The target is a TF-B3 domain-containing protein from Saliceae.

Target sequence: MKEVTKTLITSDIERRLLLPENCLKNFPRGRETFLKIRDEDGIVWTFRCRIPPGKHSKPALYGEYWSIFVRKKGLKAGDIIVIVFNNVVAPAAGPGGDHFEIKVKKTSPETRN

Starting minibinder sequence: MEFKEFVKELFEELYDKYSEEIKDEKNRIKLQYKFFKKNLDRIKKYFPEDDEEDIYDTMNSDFEQLYIEKKNQ

Here is the predicted structure of the unmutated complex.
């Protein structure tokens, strides 16, 4: 899987982002780590990430920077995010690894009253 | 029973019992938590290694997805 699409729910806005199960298969389970994710403006965010040990459990992006991202992008329940999992080292990054990318799709005006 | 099927059956129990009350988001979240706690022994068989908080996060997310799908039918 190279791309994940999620419609945000209130807990994603207020607490942390839950990702679909199995989207981070190569990451250690039962531990905290961090993900570097580039947004559409080219800004790289470092989010804390927890992957519970169970095979049905969903990874979570936690922490202060997720909350800041939500406020900066004006994310609300019903909005759609797309996370792209690239396995290629991005030329603009220094030594590191794969860069993930995140895109935001705002919902139609009728869901924003 | 496979986990996916179990979650759907559990969600239908919640929906059938509280179909009017879950239309309000605050009520739905509260009921999902109460229903999760009531059924925890059944649920945790699928999560032998996870903390209850992580299990609830997963179940809440799956319930909300199923609710969205049901509402769009």
């Amino acid at each position: 899987m190279k791309e994940v699409t999620k419609t945000l729910i209130t807990s994603d806005i207020e607490r942390r982002l839950l990702l679909p199960e199995n989207c981070l298969k190569n990451f250690p389970r039962g531990r905290e780590t961090f993900l570097k994710i580039r947004d559409e403006d080219g800004i790289v965010w470092t989010f804390r990430c927890r992957i519970p040990p169970g095979k049905h459990s969903k990874p979570a992006l936690y922490g202060e920077y997720w909350s800041i991202f939500v406020r900066k992008k004006g994310l609300k329940a019903g909005d759609i995010i797309v996370i792209v999992f690239n396995n290629v080292v991005a030329p603009a990054a220094g030594p590191g690894g794969d860069h993930f990318e995140i895109k935001v799709k705002k919902t139609s005006p009728e869901t924003r009253n | 029973m496979e986990f996916k099927e179990f979650v759907k059956e559990l969600f239908e129990e919640l929906y059938d019992k509280y179909s009017e009350e879950i239309k309000d988001e605050k009520n739905r979240i509260k009921l999902q938590y109460k229903f999760f706690k009531k059924n925890l022994d059944r649920i945790k068989k699928y999560f032998p290694e996870d903390d209850e908080e992580d299990i609830y996060d997963t179940m809440n997310s799956d319930f909300e997805q199923l609710y969205i799908e049901k509402k769009n039918q």

All structures and binding effects described here were predicted by computation, not measured.

## Variant 1: F3W

F3W enlarged an aromatic residue in the binder's first helix that rested against target H56. With this substitution, the predicted affinity for the target rose, and the variant became the running best.

W3 still lay against H56, where its broader ring may have fitted better. Elsewhere, binder Q65 gained a hydrogen bond to the backbone of target T7, while some packing against target S57 and L18 was lost, so the benefit may not have been purely local.

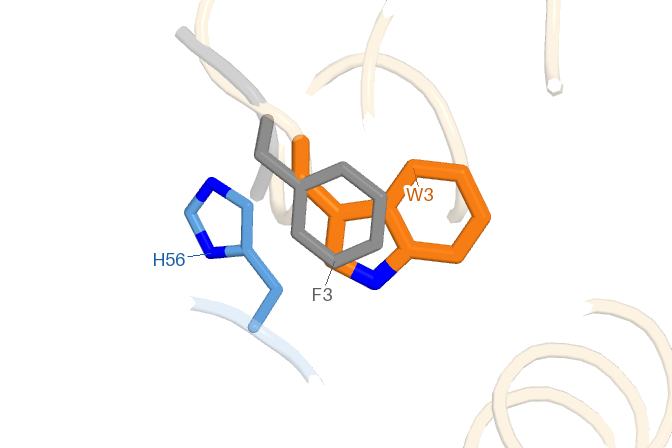
F3W beside target H56, with the old side chain in gray, the new one in orange and target residues in blue. The close-ups each come from a single predicted structure, whose polar contacts are dashed; the discussion ignores those that don't recur across predictions.

## Variant 2: N60E

N60E put an acid in the binder's third helix, where N60 only grazed target I9 and S11. In the prediction, it seemed to hurt binding, and it was set aside.

E60 formed a hydrogen bond to target S11 and salt bridges with R15 and R16, but binder Q65 lost its bond to target T7. That loss may have outweighed the gains, as the new contacts alone did not explain the result.

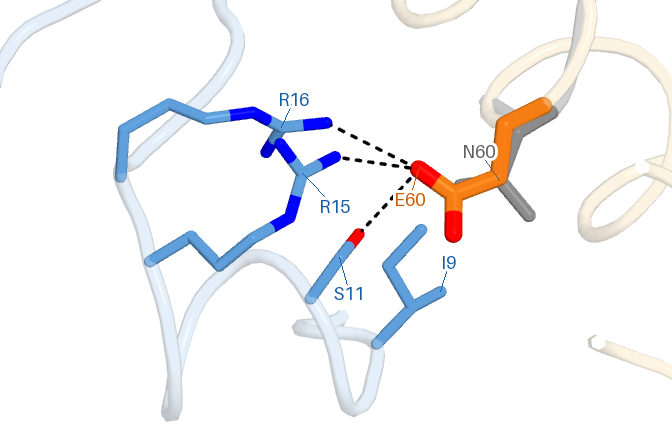
N60E with target I9, S11, R15 and R16.

## Variant 3: D54L+N60G+S61A

D54L+N60G+S61A stripped polar groups from the third helix. Binder D54 had formed a salt bridge with target R50 and packed against P52, N60 had brushed target I9 and S11, and S61 had leaned on target K58. The modelling suggested that the binder might well bind far less avidly, and the running best stood.

The variant could not be placed reliably on the target. Losing the salt bridge and loosening the helix with glycine were both plausible causes, but their effects could not be separated.

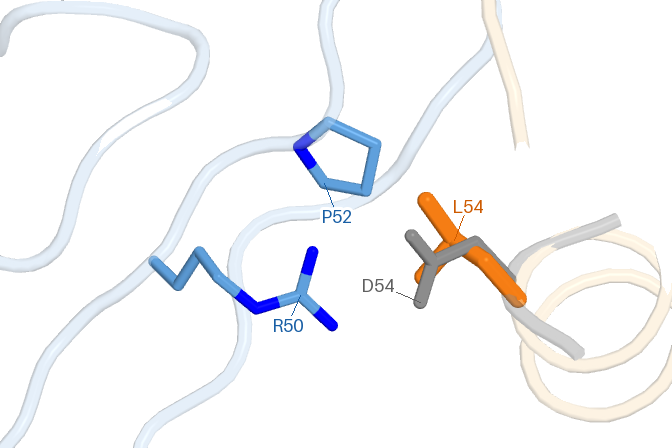
D54L with target R50 and P52, the variant overlaid on the earlier design's pose.

## Variant 4: E2S

E2S shortened a residue near the binder's N terminus that made only glancing contact with target H56. The variant's predicted affinity was roughly maintained, and the substitution was not kept. S2 had no lasting contact with the target, suggesting that this position contributed little.

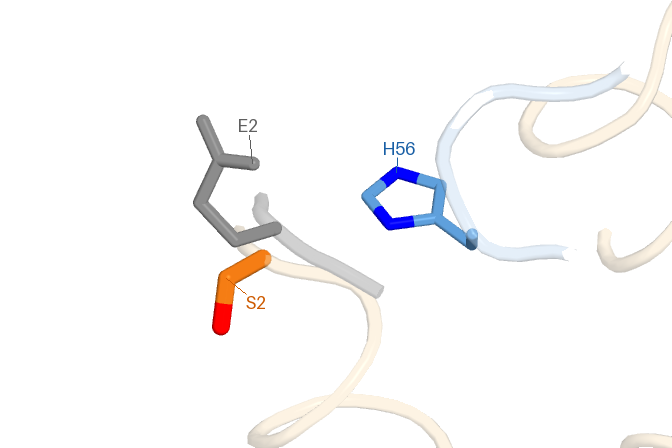
E2S near target H56.

## Variant 5: D62N

D62N neutralized an acid in the third helix that formed a salt bridge with target K58. Its computed effect on binding was strongly negative.

N62 scarcely reached K58, and the bond from binder Q65 to target T7 disappeared. New contacts from binder W3 and Y46 to target E21 and H56, respectively, did not compensate. Since asparagine is close to aspartate in size, the charge was probably what mattered.

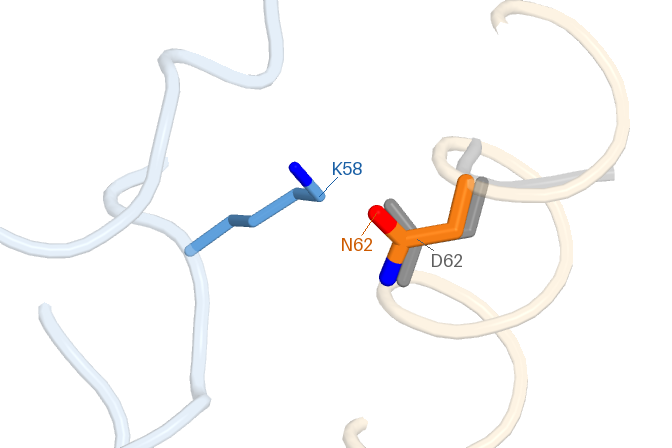
D62N beside target K58.

## Variant 6: E64Q

E64Q removed the charge from a third-helix residue that lay against target I9. It was evaluated for its effect on binding, and the prediction was strongly unfavorable.

Q64 kept only a faint contact with I9, and the hydrogen bonds from binder E25 to target T10 and from binder Q65 to target T7 were lost. Even this conservative substitution appeared to loosen the surrounding patch.

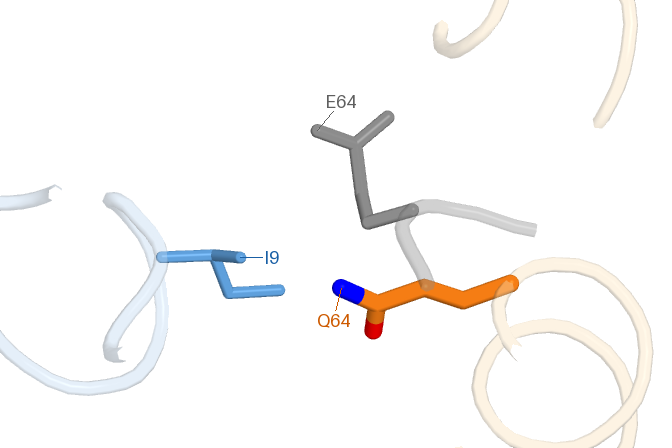
E64Q beside target I9.

## Variant 7: E64F

E64F replaced the same glutamate next to target I9 with an aromatic residue. With it, the modelled affinity fell, and E64 stayed.

F64 packed against I9, and binder K4 gained contacts with target E21 and H56, but binder Q65 again let go of target T7. The retained packing may explain why phenylalanine cost less than glutamine, though neither supplied the negative charge.

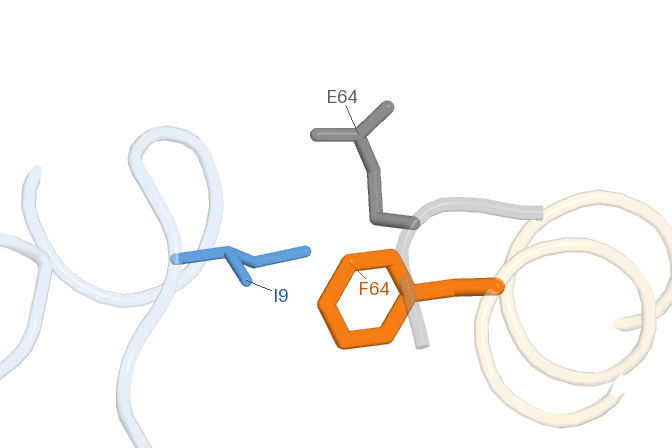
E64F beside target I9.

## Variant 8: D54R

D54R reversed the charge of the binder residue that paired with target R50 and touched P52. On a computational pass, it seemed to hurt binding badly. No dependable bound arrangement emerged, plausibly because a long, positive side chain now faced the target's arginine.

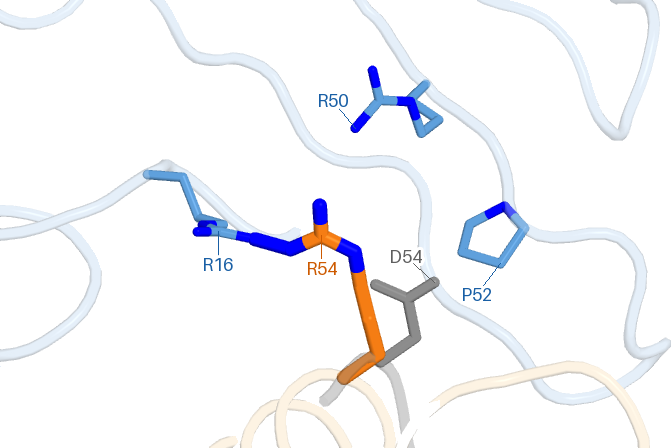
D54R with target R16, R50 and P52.

## Variant 9: T58N

T58N changed a third-helix threonine that rested against target K58. By the prediction, the binder might well bind more avidly with this substitution, which joined F3W in the running best.

Binder N58 kept that packing and added hydrogen bonds to target K58 and the backbone of target H56. Its amide, able both to donate and to accept hydrogen bonds, probably suited the polar groups of this target loop.

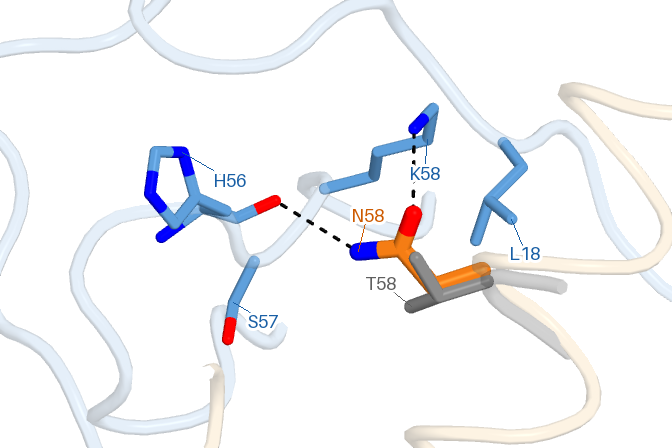
T58N with target L18, H56, S57 and K58.

## Variant 10: W3S+D50H+N58H

W3S+D50H+N58H altered residues around that same loop. Binder W3 had lain against target H56, D50 had hydrogen-bonded to target S57 and the G54 backbone, and N58 had held target H56 and K58. The variant's predicted affinity decreased sharply.

S3 hydrogen-bonded to target H56, H50 engaged target G54, K55 and S57, and H58 met target L18, S57 and K58. Binder E49 shifted from target P53 to G54, and binder S61 left target K58. Plentiful contacts were evidently not enough, although no single substitution could be blamed.

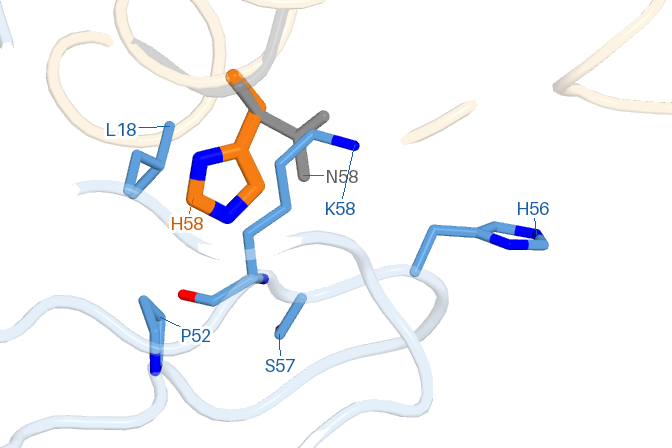
N58H with target L18, P52, H56, S57 and K58.

## Variant 11: D54V

D54V placed a small hydrophobic side chain where the aspartate met target R50 and P52. The predicted effect on binding was strongly negative.

V54 still touched P52 but could not pair with R50, and binder N58 rearranged its hydrogen bonds, losing the one to target H56. Together with D54R, this suggested that the position needed its acid, and that packing alone would not do.

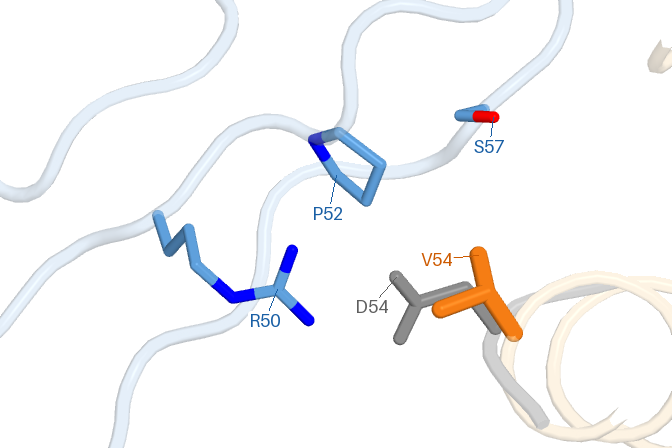
D54V with target R50, P52 and S57.

## Variant 12: S61D

S61D added an acid to the third helix where serine leaned on target K58. It was evaluated computationally, and the call on binding was favorable. The running best became F3W+T58N+S61D.

D61 formed salt bridges with target K6 and K58 and packed against L18 and K58. Pairing with these lysines apparently outweighed both the nearby like charge of target D12 and the loss of a hydrogen bond from binder N58 to target K58.

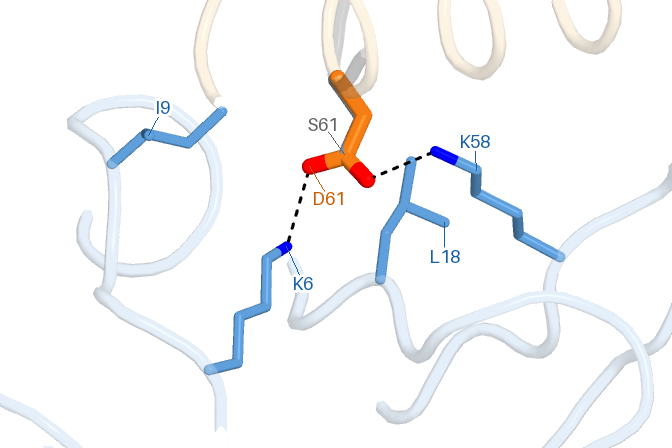
S61D with target K6, I9, L18 and K58.

## Variant 13: E12K+F47H+N60E

E12K+F47H+N60E spanned the binder. E12 in the first helix had no stable target contact, F47 in a loop lay against target H56, and N60 skimmed target I9 and S11. With these substitutions, the predicted affinity rose, and all three entered the running best.

K12 made no stable contact either, H47 stayed against target H56, and E60 again bonded to target S11, R15 and R16. The backbone of binder N58 gained a hydrogen bond to target K58, while binder D50 lost its bond to target S57.

N60E had fared poorly alone, but this time the bond from binder Q65 to target T7 survived. Either the accompanying substitutions or the arrival of N58 and D61 could have made the difference, so none earned individual credit.

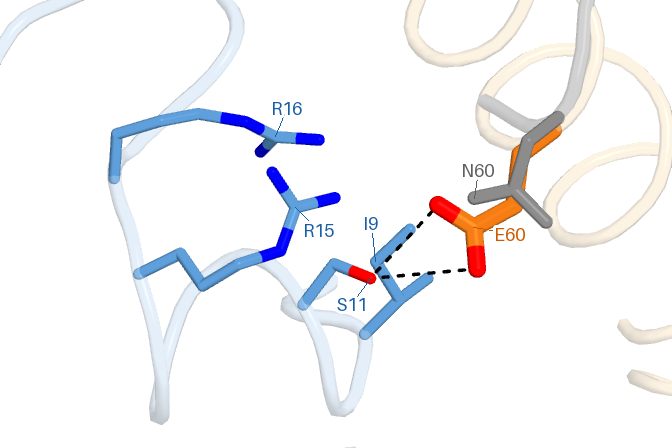
N60E with target I9, S11, R15 and R16.

## Variant 14: N58F

N58F put an aromatic ring in place of the asparagine that hydrogen-bonded to target H56 and K58. In the modelling, it seemed to hurt binding, and N58 was retained.

F58 lay against target P52, S57 and K58 but made no hydrogen bonds to them. Nonpolar packing was probably a poor exchange for asparagine's polar fit to the loop.

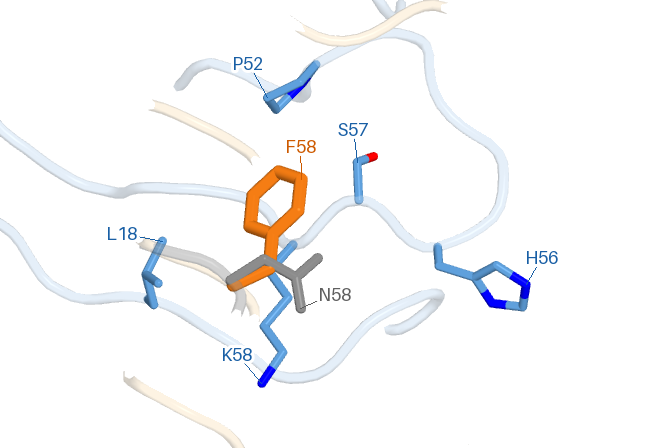
N58F with target L18, P52, H56, S57 and K58.

## Variant 15: Q65R

Q65R replaced the third-helix glutamine that hydrogen-bonded to the backbone of T7, in a target strand. The prediction was that the binder might well bind far less avidly.

R65 found no persistent partner on the target. Arginine may have been too long to reproduce the bond, and its charge may have been unwelcome near target K6.

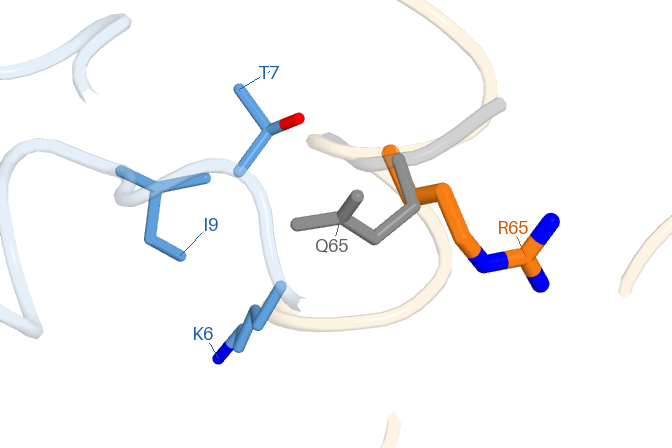
Q65R with target K6, T7 and I9.

## Variant 16: D50W+D54Q+D61E

D50W+D54Q+D61E exchanged three binder aspartates. D50 had bonded to the backbone of target G54, D54 had paired with target R50, and D61 had bridged target K6 and K58. The variant's computed affinity decreased steeply.

Its placement on the target was too uncertain to assign contacts. Losing the acid at position 54 was a likely contributor, given the earlier variants, but the bulky W50 and longer E61 could also have interfered.

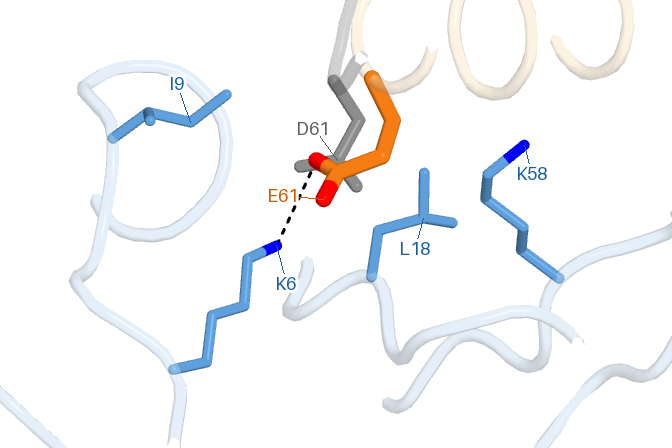
D61E with target K6, I9, L18 and K58.

## Variant 17: E25K

E25K reversed a charge in the binder's second helix, where glutamate hydrogen-bonded to target T10. The modelled effect on binding was negative.

K25 still bonded to T10 and also packed against it, so the local contacts did not explain the decline. Some contacts formed elsewhere, but binder N58 lost its bond to target H56 and binder D61 its packing against target K58. Added positive charge may also have suited this basic surface poorly.

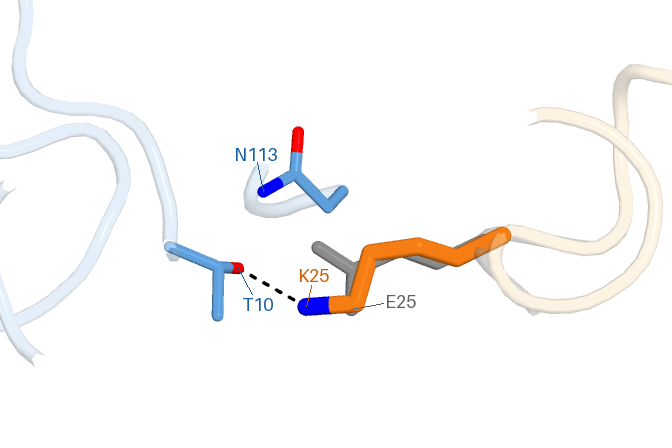
E25K with target T10 and N113.

## Variant 18: Q65E

Q65E swapped the amide that bonded to the backbone of target T7 for an acid of similar shape. It was evaluated for its effect on binding, and the prediction was strongly unfavorable.

E65 held no steady contact with the target. Glutamate lacks glutamine's side-chain hydrogen-bond donor, and alongside Q65R this suggested that the site called for a neutral amide with the appropriate reach.

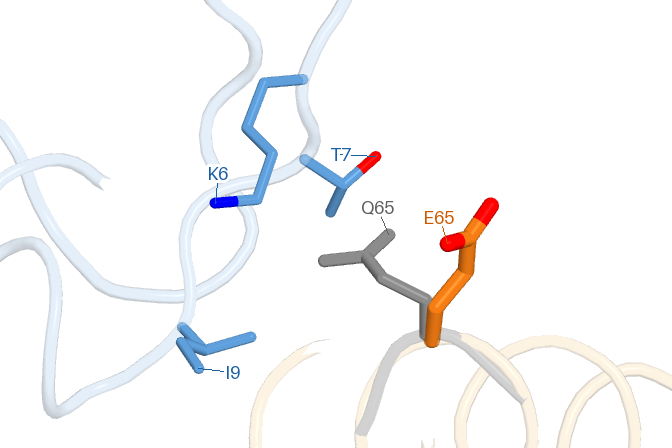
Q65E with target K6, T7 and I9.

## The best design and what the predictions favored

Variant 13 was the best overall, carrying F3W+E12K+F47H+T58N+N60E+S61D. It was predicted to bind far better than the starting design, with a confidently modelled interface.

Final sequence: MEWKEFVKELFKELYDKYSEEIKDEKNRIKLQYKFFKKNLDRIKKYHPEDDEEDIYDNMEDDFEQLYIEKKNQ

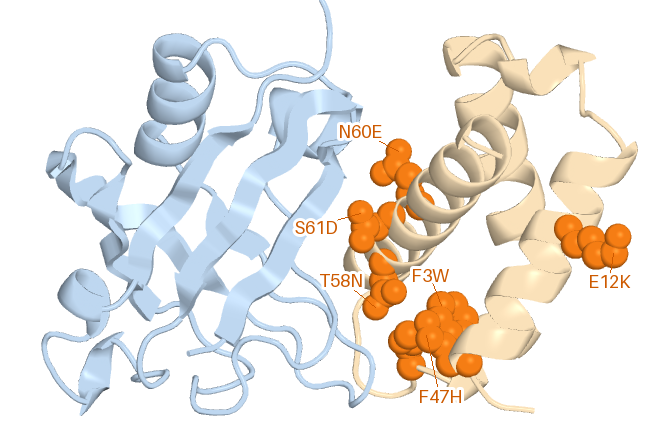
The final complex, with the target in pale blue, the binder in pale orange and side chains that differ from the start as orange spheres.

The predictions favored an acidic third helix laid across the target's basic residues. Binder D54 paired with target R50, D57 and E60 with target R15 and R16, D61 with target K6 and K58, and D62 with target K58. Single substitutions supported aspartate at positions 54, 61 and 62, and glutamate at 64 beside target I9. D57 was never varied, and E60 was favored only in combination.

Where that helix met the target's backbone, the predictions preferred neutral amides, with binder N58 at target H56 and binder Q65 at target T7. Outside it, they favored tryptophan at binder position 3 against target H56, and glutamate over lysine at position 25 near target T10.

The changes to avoid, by these predictions, were neutralizing or reversing the interface acids, putting a bulky ring at binder position 58, and giving position 65 a charge of either sign.